A nanobody against a putative quinol monooxygenase

The target, a putative quinol monooxygenase from Microbacteriaceae: MNDDPVAAGQAPVDLIARIRAGRGHEESVAGLLAEYGQHVSRSPGTLRFEVYRDADDSSRFVVLERYADQAAFEHHLADPANAEFNGAIAGMVTGASELQFLRS

The starting nanobody (VHH): QVQLQESGGGLVQAGGSLRLSCKASGITVSRYLMTWYRQAPGKERELVALIYPNGNIMTVDSVKGRFTISRDNVQNTVYLEMNNLKPEDTAVYYCNALSGDTKGDYWGQGTQVTVSS

Computed backbone of the complex, before any changes:
């Protein structure tokens, strides 16, 4: 608490997540992402969770995410649905998913 | 009592390497979402890398290709191997453990990494 004052304007957390589906798993990953995104978007701390598919490579997904503050982002990570989603896609993706944090 | 104990930090020249360790007791690391965070002076804590119970990993773009998270279930330890270190990697590095049901949220005390030019 001593380095996160309650009254301080904590900046929103913006990030891009990049996920690559393995061959033959493209539509399964798309469906799981869509379903998961609906769940994440119901949380009051989630300001943006938008799933996009690369226009030229159907195996590549980009998720644009915005959370109200750092605590909201950490709450998102702690949500059991997060672990469930990542467990469900584990055999369907190649490589580590990549996160890019942004500043406005 | 749950404890996460980070070690392996220190002073290193730019371009150098370090391996951080997070040894856990009171929990089994393979049952938790294990995360490395870092915090530089005057900045908010930021995520670096994480590993899920099933072994899936995520890394942030700024350390892609340079940092690797891994886990040793026999030693009950999570590692962060850091290569090609840069001055901007200077921070206190923290280990975190989250349970999937949100009942456990545990933090280590941190280990300092200082990268000189």
């Amino acid at each position: 608490m001593n380095d996160d004052p309650v009254a301080a304007g904590q900046a929103p957390v913006d990030l891009i997540a990049r996920i690559r589906a393995g061959r033959g798993h493209e539509e399964s990953v798309a469906g799981l992402l869509a379903e998961y995104g609906q769940h994440v978007s119901r949380s009051p701390g989630t300001l943006r969770f938008e799933v996009y598919r690369d226009a030229d490579d159907s195996s590549r997904f980009v998720v644009l995410e915005r959370y109200a503050d750092q605590a909201a982002f950490e709450h998102h990570l702690a949500d059991p649905a997060n672990a469930e989603f990542n467990g469900a896609i584990a055999g369907m993706v190649t490589g580590a998913s990549e996160l890019q944090f942004l500043r406005s | 009592q749950v404890q996460l104990q980070e070690s392996g930090g220190g002073l290193v020249q730019a371009g150098g390497s370090l391996r951080l360790s997070c040894k856990a007791s009171g929990i089994t690391v393979s049952r938790y979402l294990m995360t490395w965070y870092r915090q530089a002076p005057g900045k908010e804590r930021e995520l670096v890398a994480l590993i899920y119970p099933n072994g899936n990993i995520m890394t942030v773009d700024s350390v892609k290709g340079r940092f690797t998270i891994s886990r040793d279930n026999v030693q009950n330890t999570v590692y962060l191997e850091m290569n090609n270190l840069k001055p901007e990697d200077t921070a206190v590095y923290y280990c975190n453990a989250l349970s999937g049901d949100t009942k456990g949220d545990y933090w280590g005390q941190g280990t300092q990494v200082t990268v000189s030019s």

The site has a helical part, running from target F73 to A90, and a strand, S97 to F101. Binder I57 and T59 in CDR2, with framework D61, pair their backbone with this strand. Nearby, binder L47 and V60 rest on target F101, while binder D61 and K64 form salt bridges with target R18 and E98, respectively. On the helical side, binder Y52 hydrogen-bonds to target N82 and N86, and CDR3 meets target L77, A78 and P80.

Residues are numbered sequentially along each chain, with no antibody scheme. All structures and outcomes here are computed predictions, and none was measured at the bench. Each step mutates the parent, meaning the best design so far.

1. Two CDR3 residues change: G to R at position 100 and D to Y at position 101. G100 grazes target A78, D79 and P80, and D101 has no consistent partner. Predicted binding is much weaker, and the parent stays. The variant cannot be placed reliably on the target. The bulky side chains may crowd or reshape the loop, but their effects cannot be separated.

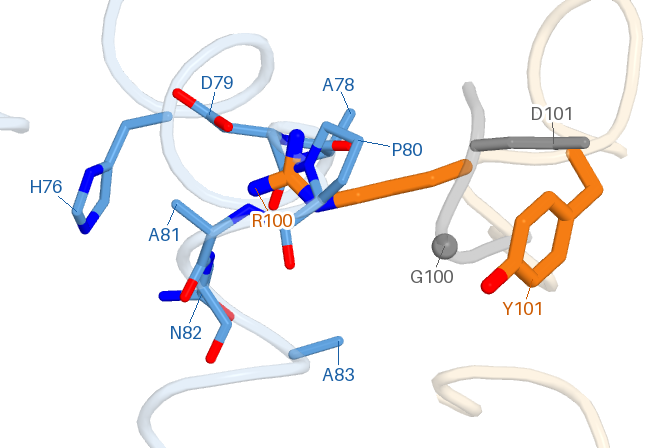
G to R at position 100 and D to Y at position 101 near target A78, D79 and P80, with old side chains gray, new ones orange and target residues blue. Only one of the repeated predictions is pictured each time, with dashes for its possible hydrogen bonds; the text goes by what most predictions agree on, which may be fewer bonds.

2. In CDR2, N becomes G at position 56, removing a side chain that lightly touches target N86 and A90. The predicted effect is strongly negative, so the mutation is dropped. No dependable binding mode emerges. Such light contacts hardly explain the loss; glycine may instead leave the turn too flexible.

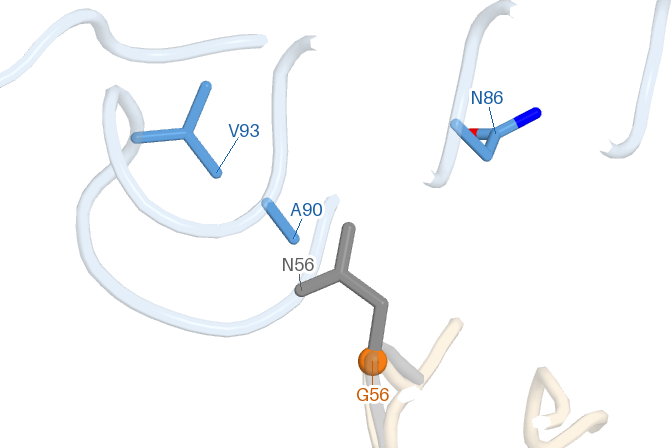
N to G at position 56, beside target N86, A90 and V93.

3. This step combines Y to A at position 52, T to V at position 59 and G to S at position 100. Y52 hydrogen-bonds to target N82 and N86, T59 pairs with the target strand, and G100 skims target A78 to P80. The parent is retained, as predicted binding is far weaker. The complex is too uncertain to read. Losing the tyrosine is a plausible cause, though it is not isolated.

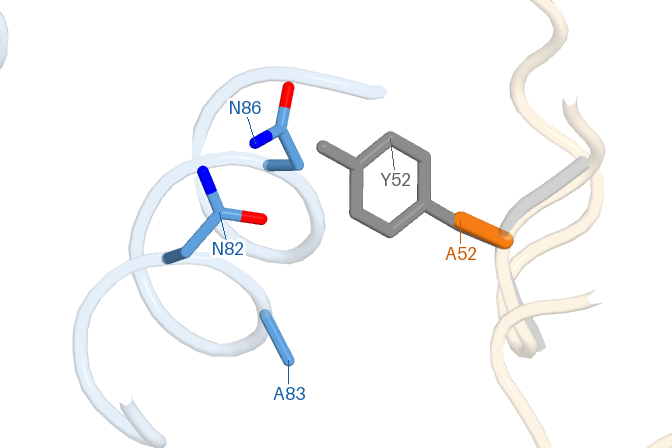
Y to A at position 52, with target N82, A83 and N86.

4. The mutation is N to P at position 56, where the asparagine only brushes target N86 and A90. Predicted binding is stronger, and this variant becomes the parent. P56 packs against target N86, and binder N54 gains a hydrogen bond to the backbone of target A83, although binder D61 loses its salt bridge. Since glycine here has the opposite effect, proline probably helps by stiffening the turn.

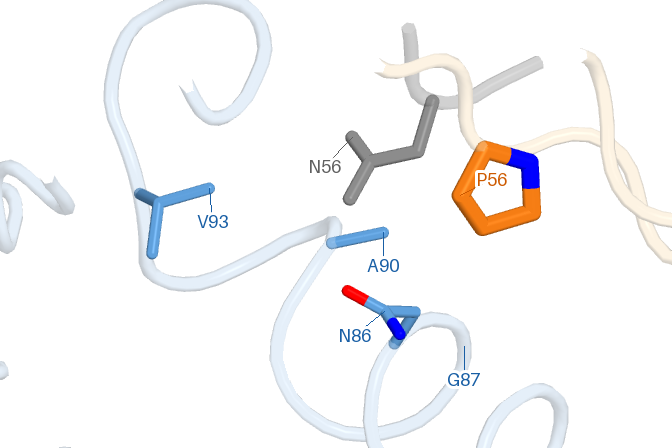
N to P at position 56, facing target N86, G87, A90 and V93.

5. G changes to N at position 100, a point of faint contact with target A78 and P80. The predicted effect is large and negative, and the parent keeps its glycine. No trustworthy pose is found. In this parent, CDR3 may need a backbone shape or a close fit that glycine allows.

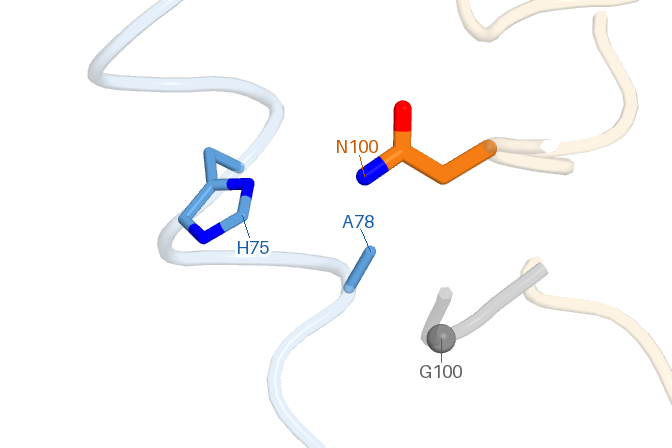
G to N at position 100, near target H75 and A78.

6. Y becomes Q at position 52. The tyrosine lies against target N82, A83 and N86 and hydrogen-bonds to the asparagines. Predicted binding is much weaker, so Y52 remains. The variant has no convincing placement, which suggests that this parent relies on the ring's packing or reach to hold the helix.

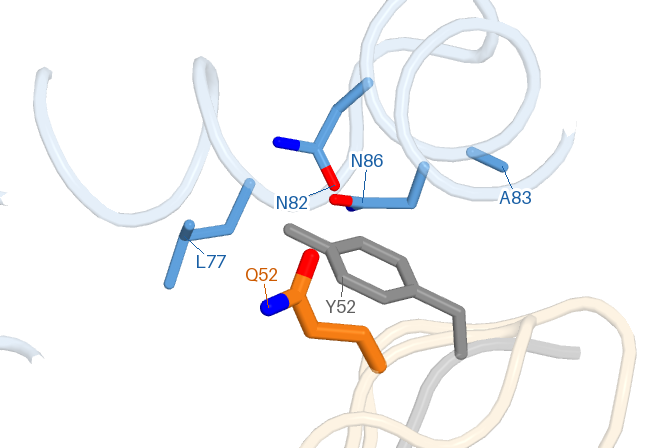
Y to Q at position 52, among target L77, N82, A83 and N86.

7. I to P at position 57 is paired with G to N at position 100. I57 packs against target A96, while G100 grazes target A78 and P80. The predicted effect is negative, and neither is kept. P57 only skims target A96 and S97, and N100 stays loosely beside target A78 to P80. Binder N54 also loses its bond to target A83, so a poorer seating of CDR2 may be responsible.

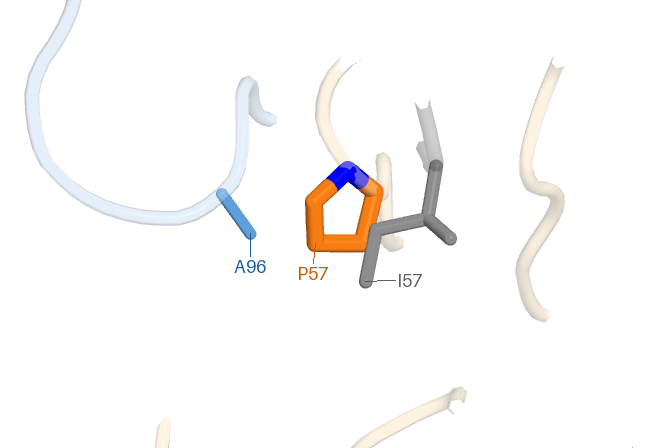
I to P at position 57, next to target A96.

8. I to P at position 57 is now made alone, replacing the side chain that rests on target A96. Predicted binding is weaker, and the parent stands. Contact with target A96 again thins and binder N54 loses its hydrogen bond, despite a new salt bridge from binder R45 to target D4. The proline could therefore account for the loss in step 7.

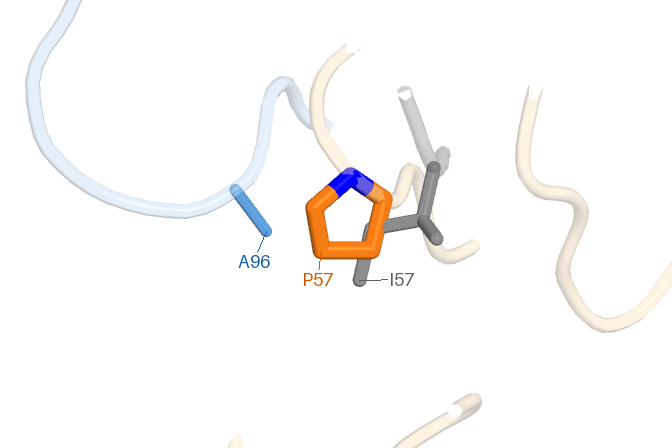
I to P at position 57, shown with target A96.

9. M becomes Q at position 58, and D becomes S at position 105. M58 lies on target S97 and L99, and D105 sits near the like charge of target E74. With a positive predicted effect, both pass into the new parent. Q58 preserves the strand packing, and S105 just reaches target M1 and N2. Relief of charge repulsion is a likely reason, though neither mutation is tested alone.

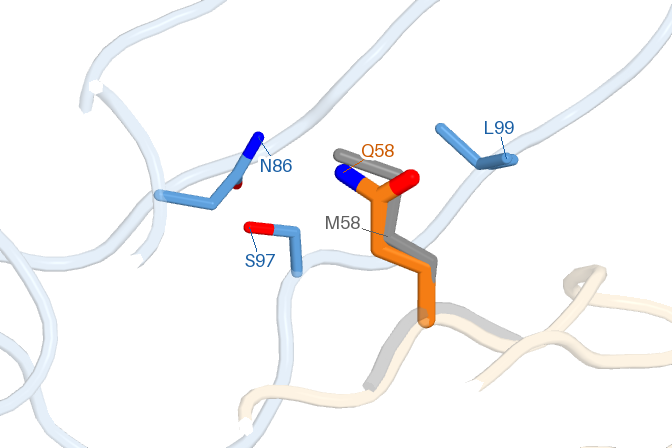
M to Q at position 58, with target N86, S97 and L99.

10. The mutations are Q to A at position 58, which contacts target S97 and L99, and L to R at position 98, which contacts target A78. Predicted binding is essentially unchanged, and the parent is kept. A58 still touches the strand, and R98 adds a salt bridge to target E74. An exposed ion pair may gain little over hydration, or the two mutations may offset each other.

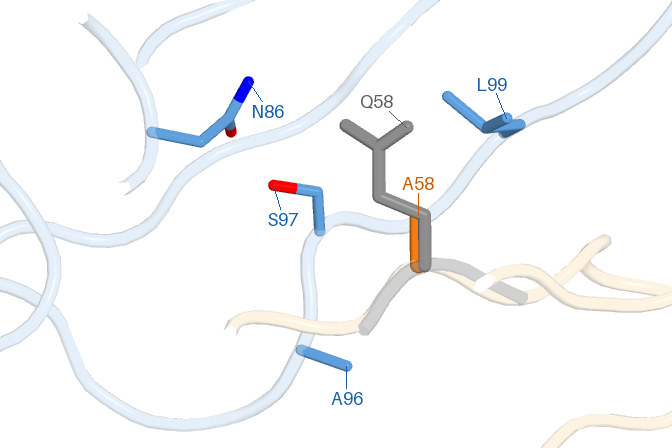
Q to A at position 58, near target N86, A96, S97 and L99.

11. Y to Q at position 52 comes with S to W at position 99 and K to L at position 103. Y52 holds target N82, A83 and N86, whereas S99 brushes target A78 and K103 brushes target M1. The predicted effect is strongly negative, and all three are discarded. No reliable complex results. Step 6 suggests that the glutamine could be enough, without clearing the CDR3 mutations.

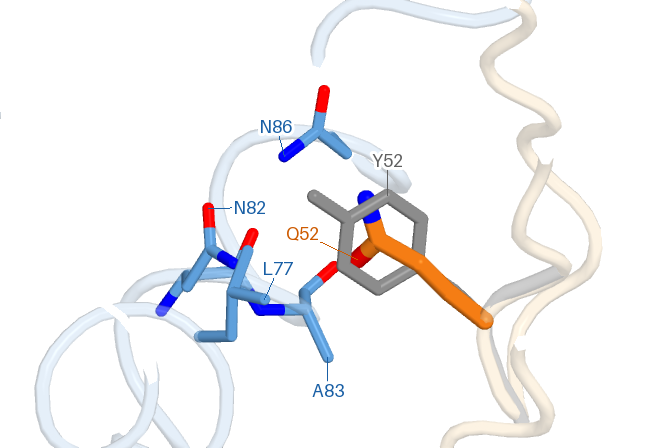
Y to Q at position 52, beside target L77, N82, A83 and N86.

12. CDR3 receives K to G at position 103 and Y to G at position 106. K103 grazes target M1, and Y106 packs against it. Predicted binding is far weaker, leaving the parent in place. Neither glycine holds a contact, and the nanobody shifts, separating binder R45 from target E74 and binder L47 from target F73. A loosened CDR3 may disturb the neighbouring framework contacts.

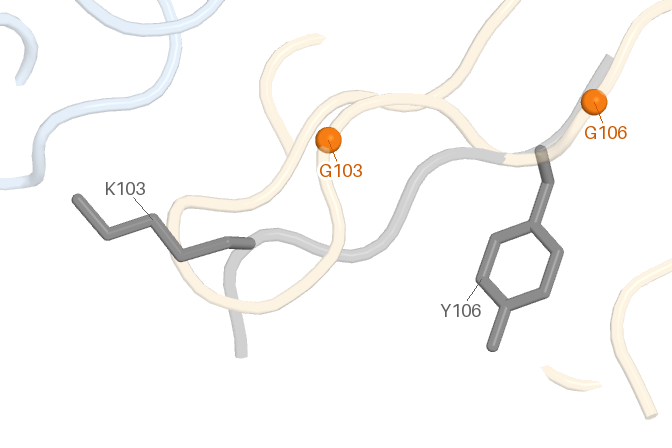
K to G at position 103 and Y to G at position 106, with no target residue near enough to draw.

13. This step joins I to P at position 57, G to N at position 100 and G to A at position 104. I57 rests on target A96, G100 skims target A78 and P80, and G104 skims target M1. Predicted binding is stronger, and all three are carried forward. P57 packs against target A96 and pairs with the backbone of target S97. N100 hydrogen-bonds to the target backbone at L77, A78 and D79, while binder Y52 trades its bond to target N86 for one to the backbone of target L77. The variant differs from that of step 7 only by Q58, A104 and S105, so one or more of these probably helps the loops settle.

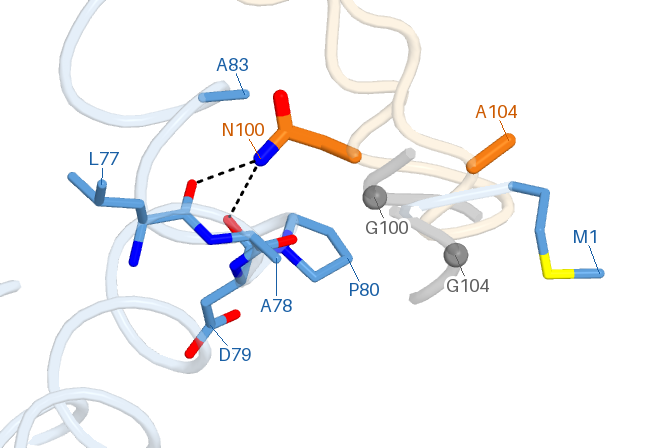
G to N at position 100 and G to A at position 104, with target M1, L77 to P80 and A83.

14. In CDR1, R changes to S at position 31, which has no lasting contact with the target. The predicted effect is neutral, and R31 stays. Serine finds no partner either, as expected for a position outside the interface.

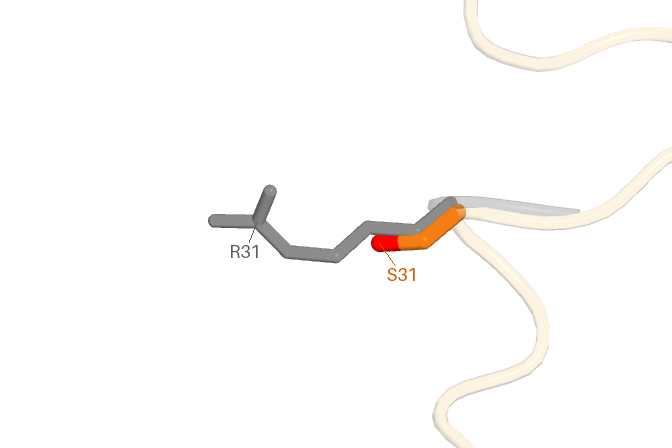
R to S at position 31, with no target residue within drawing range.

15. N becomes S at position 54, N becomes H at position 100, and S becomes N at position 105. N54 lightly touches target N86, G87 and A90, N100 bonds to the target backbone from L77 to D79, and S105 has no steady partner. Predicted binding is weaker, and the set is dropped. Of those backbone bonds, H100 retains only the one to target L77, while S54 and N105 make little or no contact. Histidine seems a poorer match for this backbone than an amide, though the other mutations may contribute.

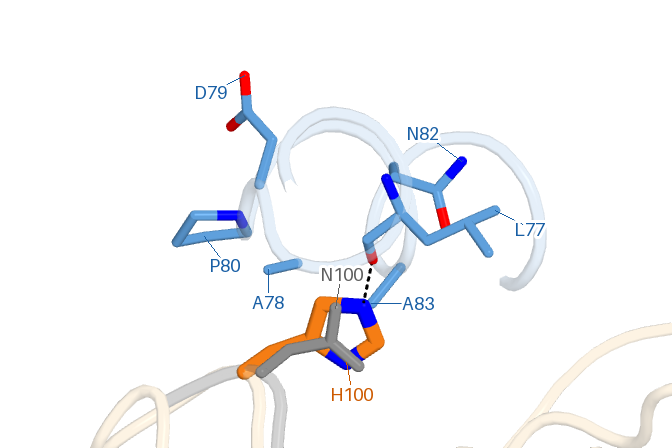
N to H at position 100, facing target L77 to P80, N82 and A83.

16. CDR2 takes L to S at position 50 and G to R at position 55. L50 grazes target L77 and L99, and G55 grazes target N86, G87 and A90. A large negative predicted effect leaves the parent unchanged. The variant's placement is uncertain. Arginine may crowd the target helix or strain the turn, and serine may remove hydrophobic support.

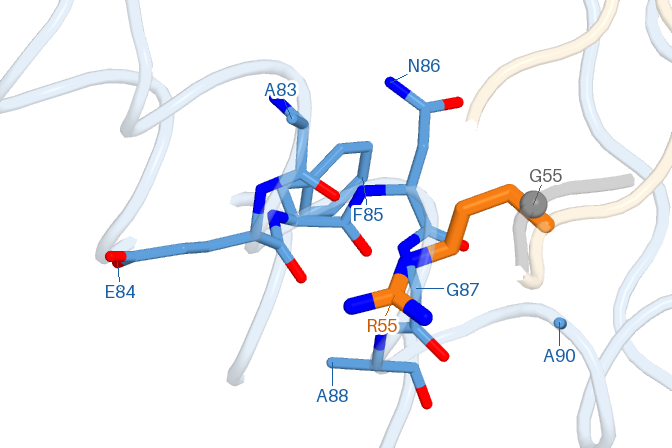
G to R at position 55, along target A83 to A88 and A90.

17. Y to F at position 52 accompanies T to L at position 59. Y52 hydrogen-bonds to target N82 and the backbone of target L77, and T59 pairs with target S97 and L99. The predicted effect is negative, so neither is adopted. L59 preserves the strand pairing and adds contact with target A96. F52 keeps its packing but lacks the hydroxyl, and the lost hydrogen bonds are the likelier cause.

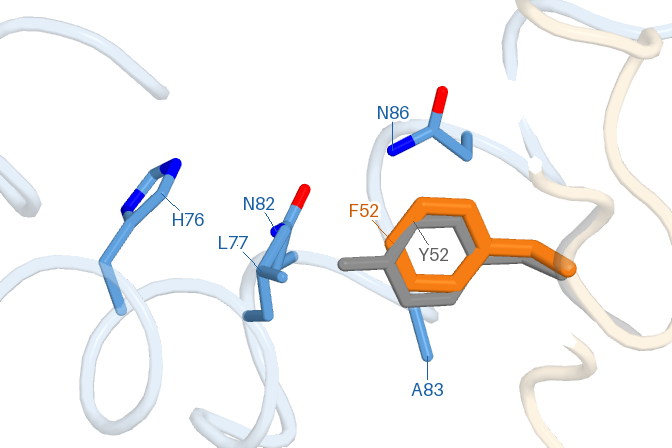
Y to F at position 52, among target H76, L77, N82, A83 and N86.

18. Y to Q at position 52 is made alone in the current parent, where the tyrosine bonds to target L77 and N82 and leans on the helix. Predicted binding is about the same, and Y52 is retained. Q52 reproduces those hydrogen bonds and the packing. The contrast with step 6 suggests that the ring becomes dispensable once other contacts, perhaps those of binder N100, steady the interface.

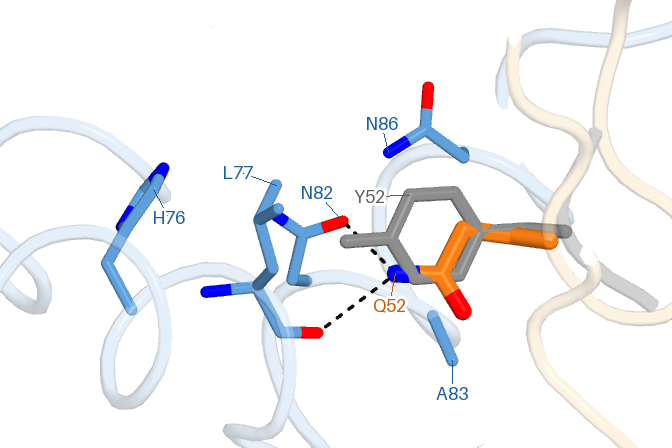
Y to Q at position 52, with target H76, L77, N82, A83 and N86.

19. The mutations are Y to I at position 52, G to F at position 55 and L to H at position 98. Y52 bonds to target L77 and N82, G55 skims target N86, G87 and A90, and L98 rests on target A78. Predicted binding is much weaker, and the parent remains. No credible pose is obtained. Isoleucine cannot make side-chain hydrogen bonds and phenylalanine may collide with the helix, but no single mutation can be blamed.

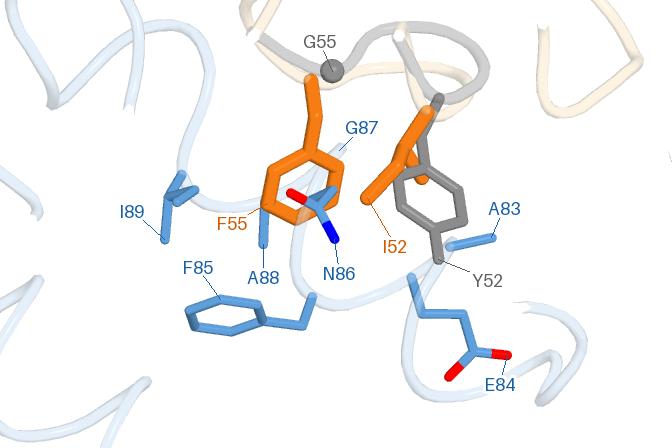
Y to I at position 52 and G to F at position 55, along target A83 to I89.

The best design overall is the one from step 13, with predicted binding much stronger than at the start. Its new residues are P56, P57, Q58, N100, A104 and S105.

Its sequence: QVQLQESGGGLVQAGGSLRLSCKASGITVSRYLMTWYRQAPGKERELVALIYPNGPPQTVDSVKGRFTISRDNVQNTVYLEMNNLKPEDTAVYYCNALSNDTKASYWGQGTQVTVSS

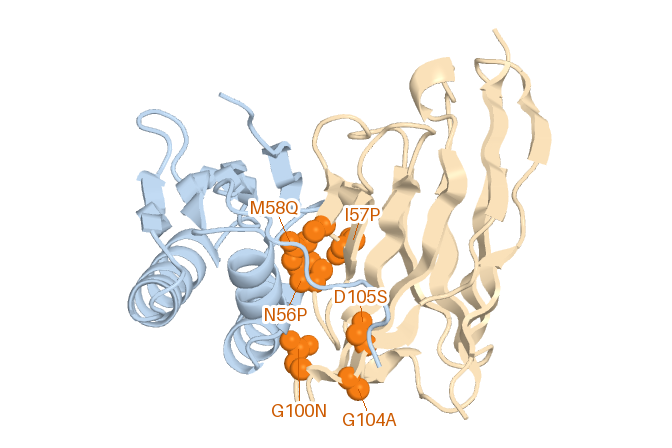
The whole final complex, with the target pale blue, the binder pale orange and side chains that differ from the start as orange spheres.

The predictions favor a binder that holds both the strand and the helical part of the site. At the strand, binder positions 57, 59 and 61 supply backbone pairing. Hydrophobic binder L47 and V60 cover target F101, and charged binder D61 and K64 meet target R18 and E98.

At the helices, they favor proline at binder position 56, lying against target N86, I89 and A90 and the adjoining V93. Position 52 is best filled by a side chain that both packs and hydrogen-bonds: tyrosine, or glutamine in the final setting only. Asparagine at 100 suits the target backbone from L77 to D79, but it and P57 appear in an improved design only alongside Q58, A104 and S105.

The predictions disfavor glycine at binder position 56. Less certainly, because the evidence comes from combined mutations, they also disfavor a nonpolar residue at 52, bulk at 55, glycines at 103 and 106, and a negative charge at 105 near target E74.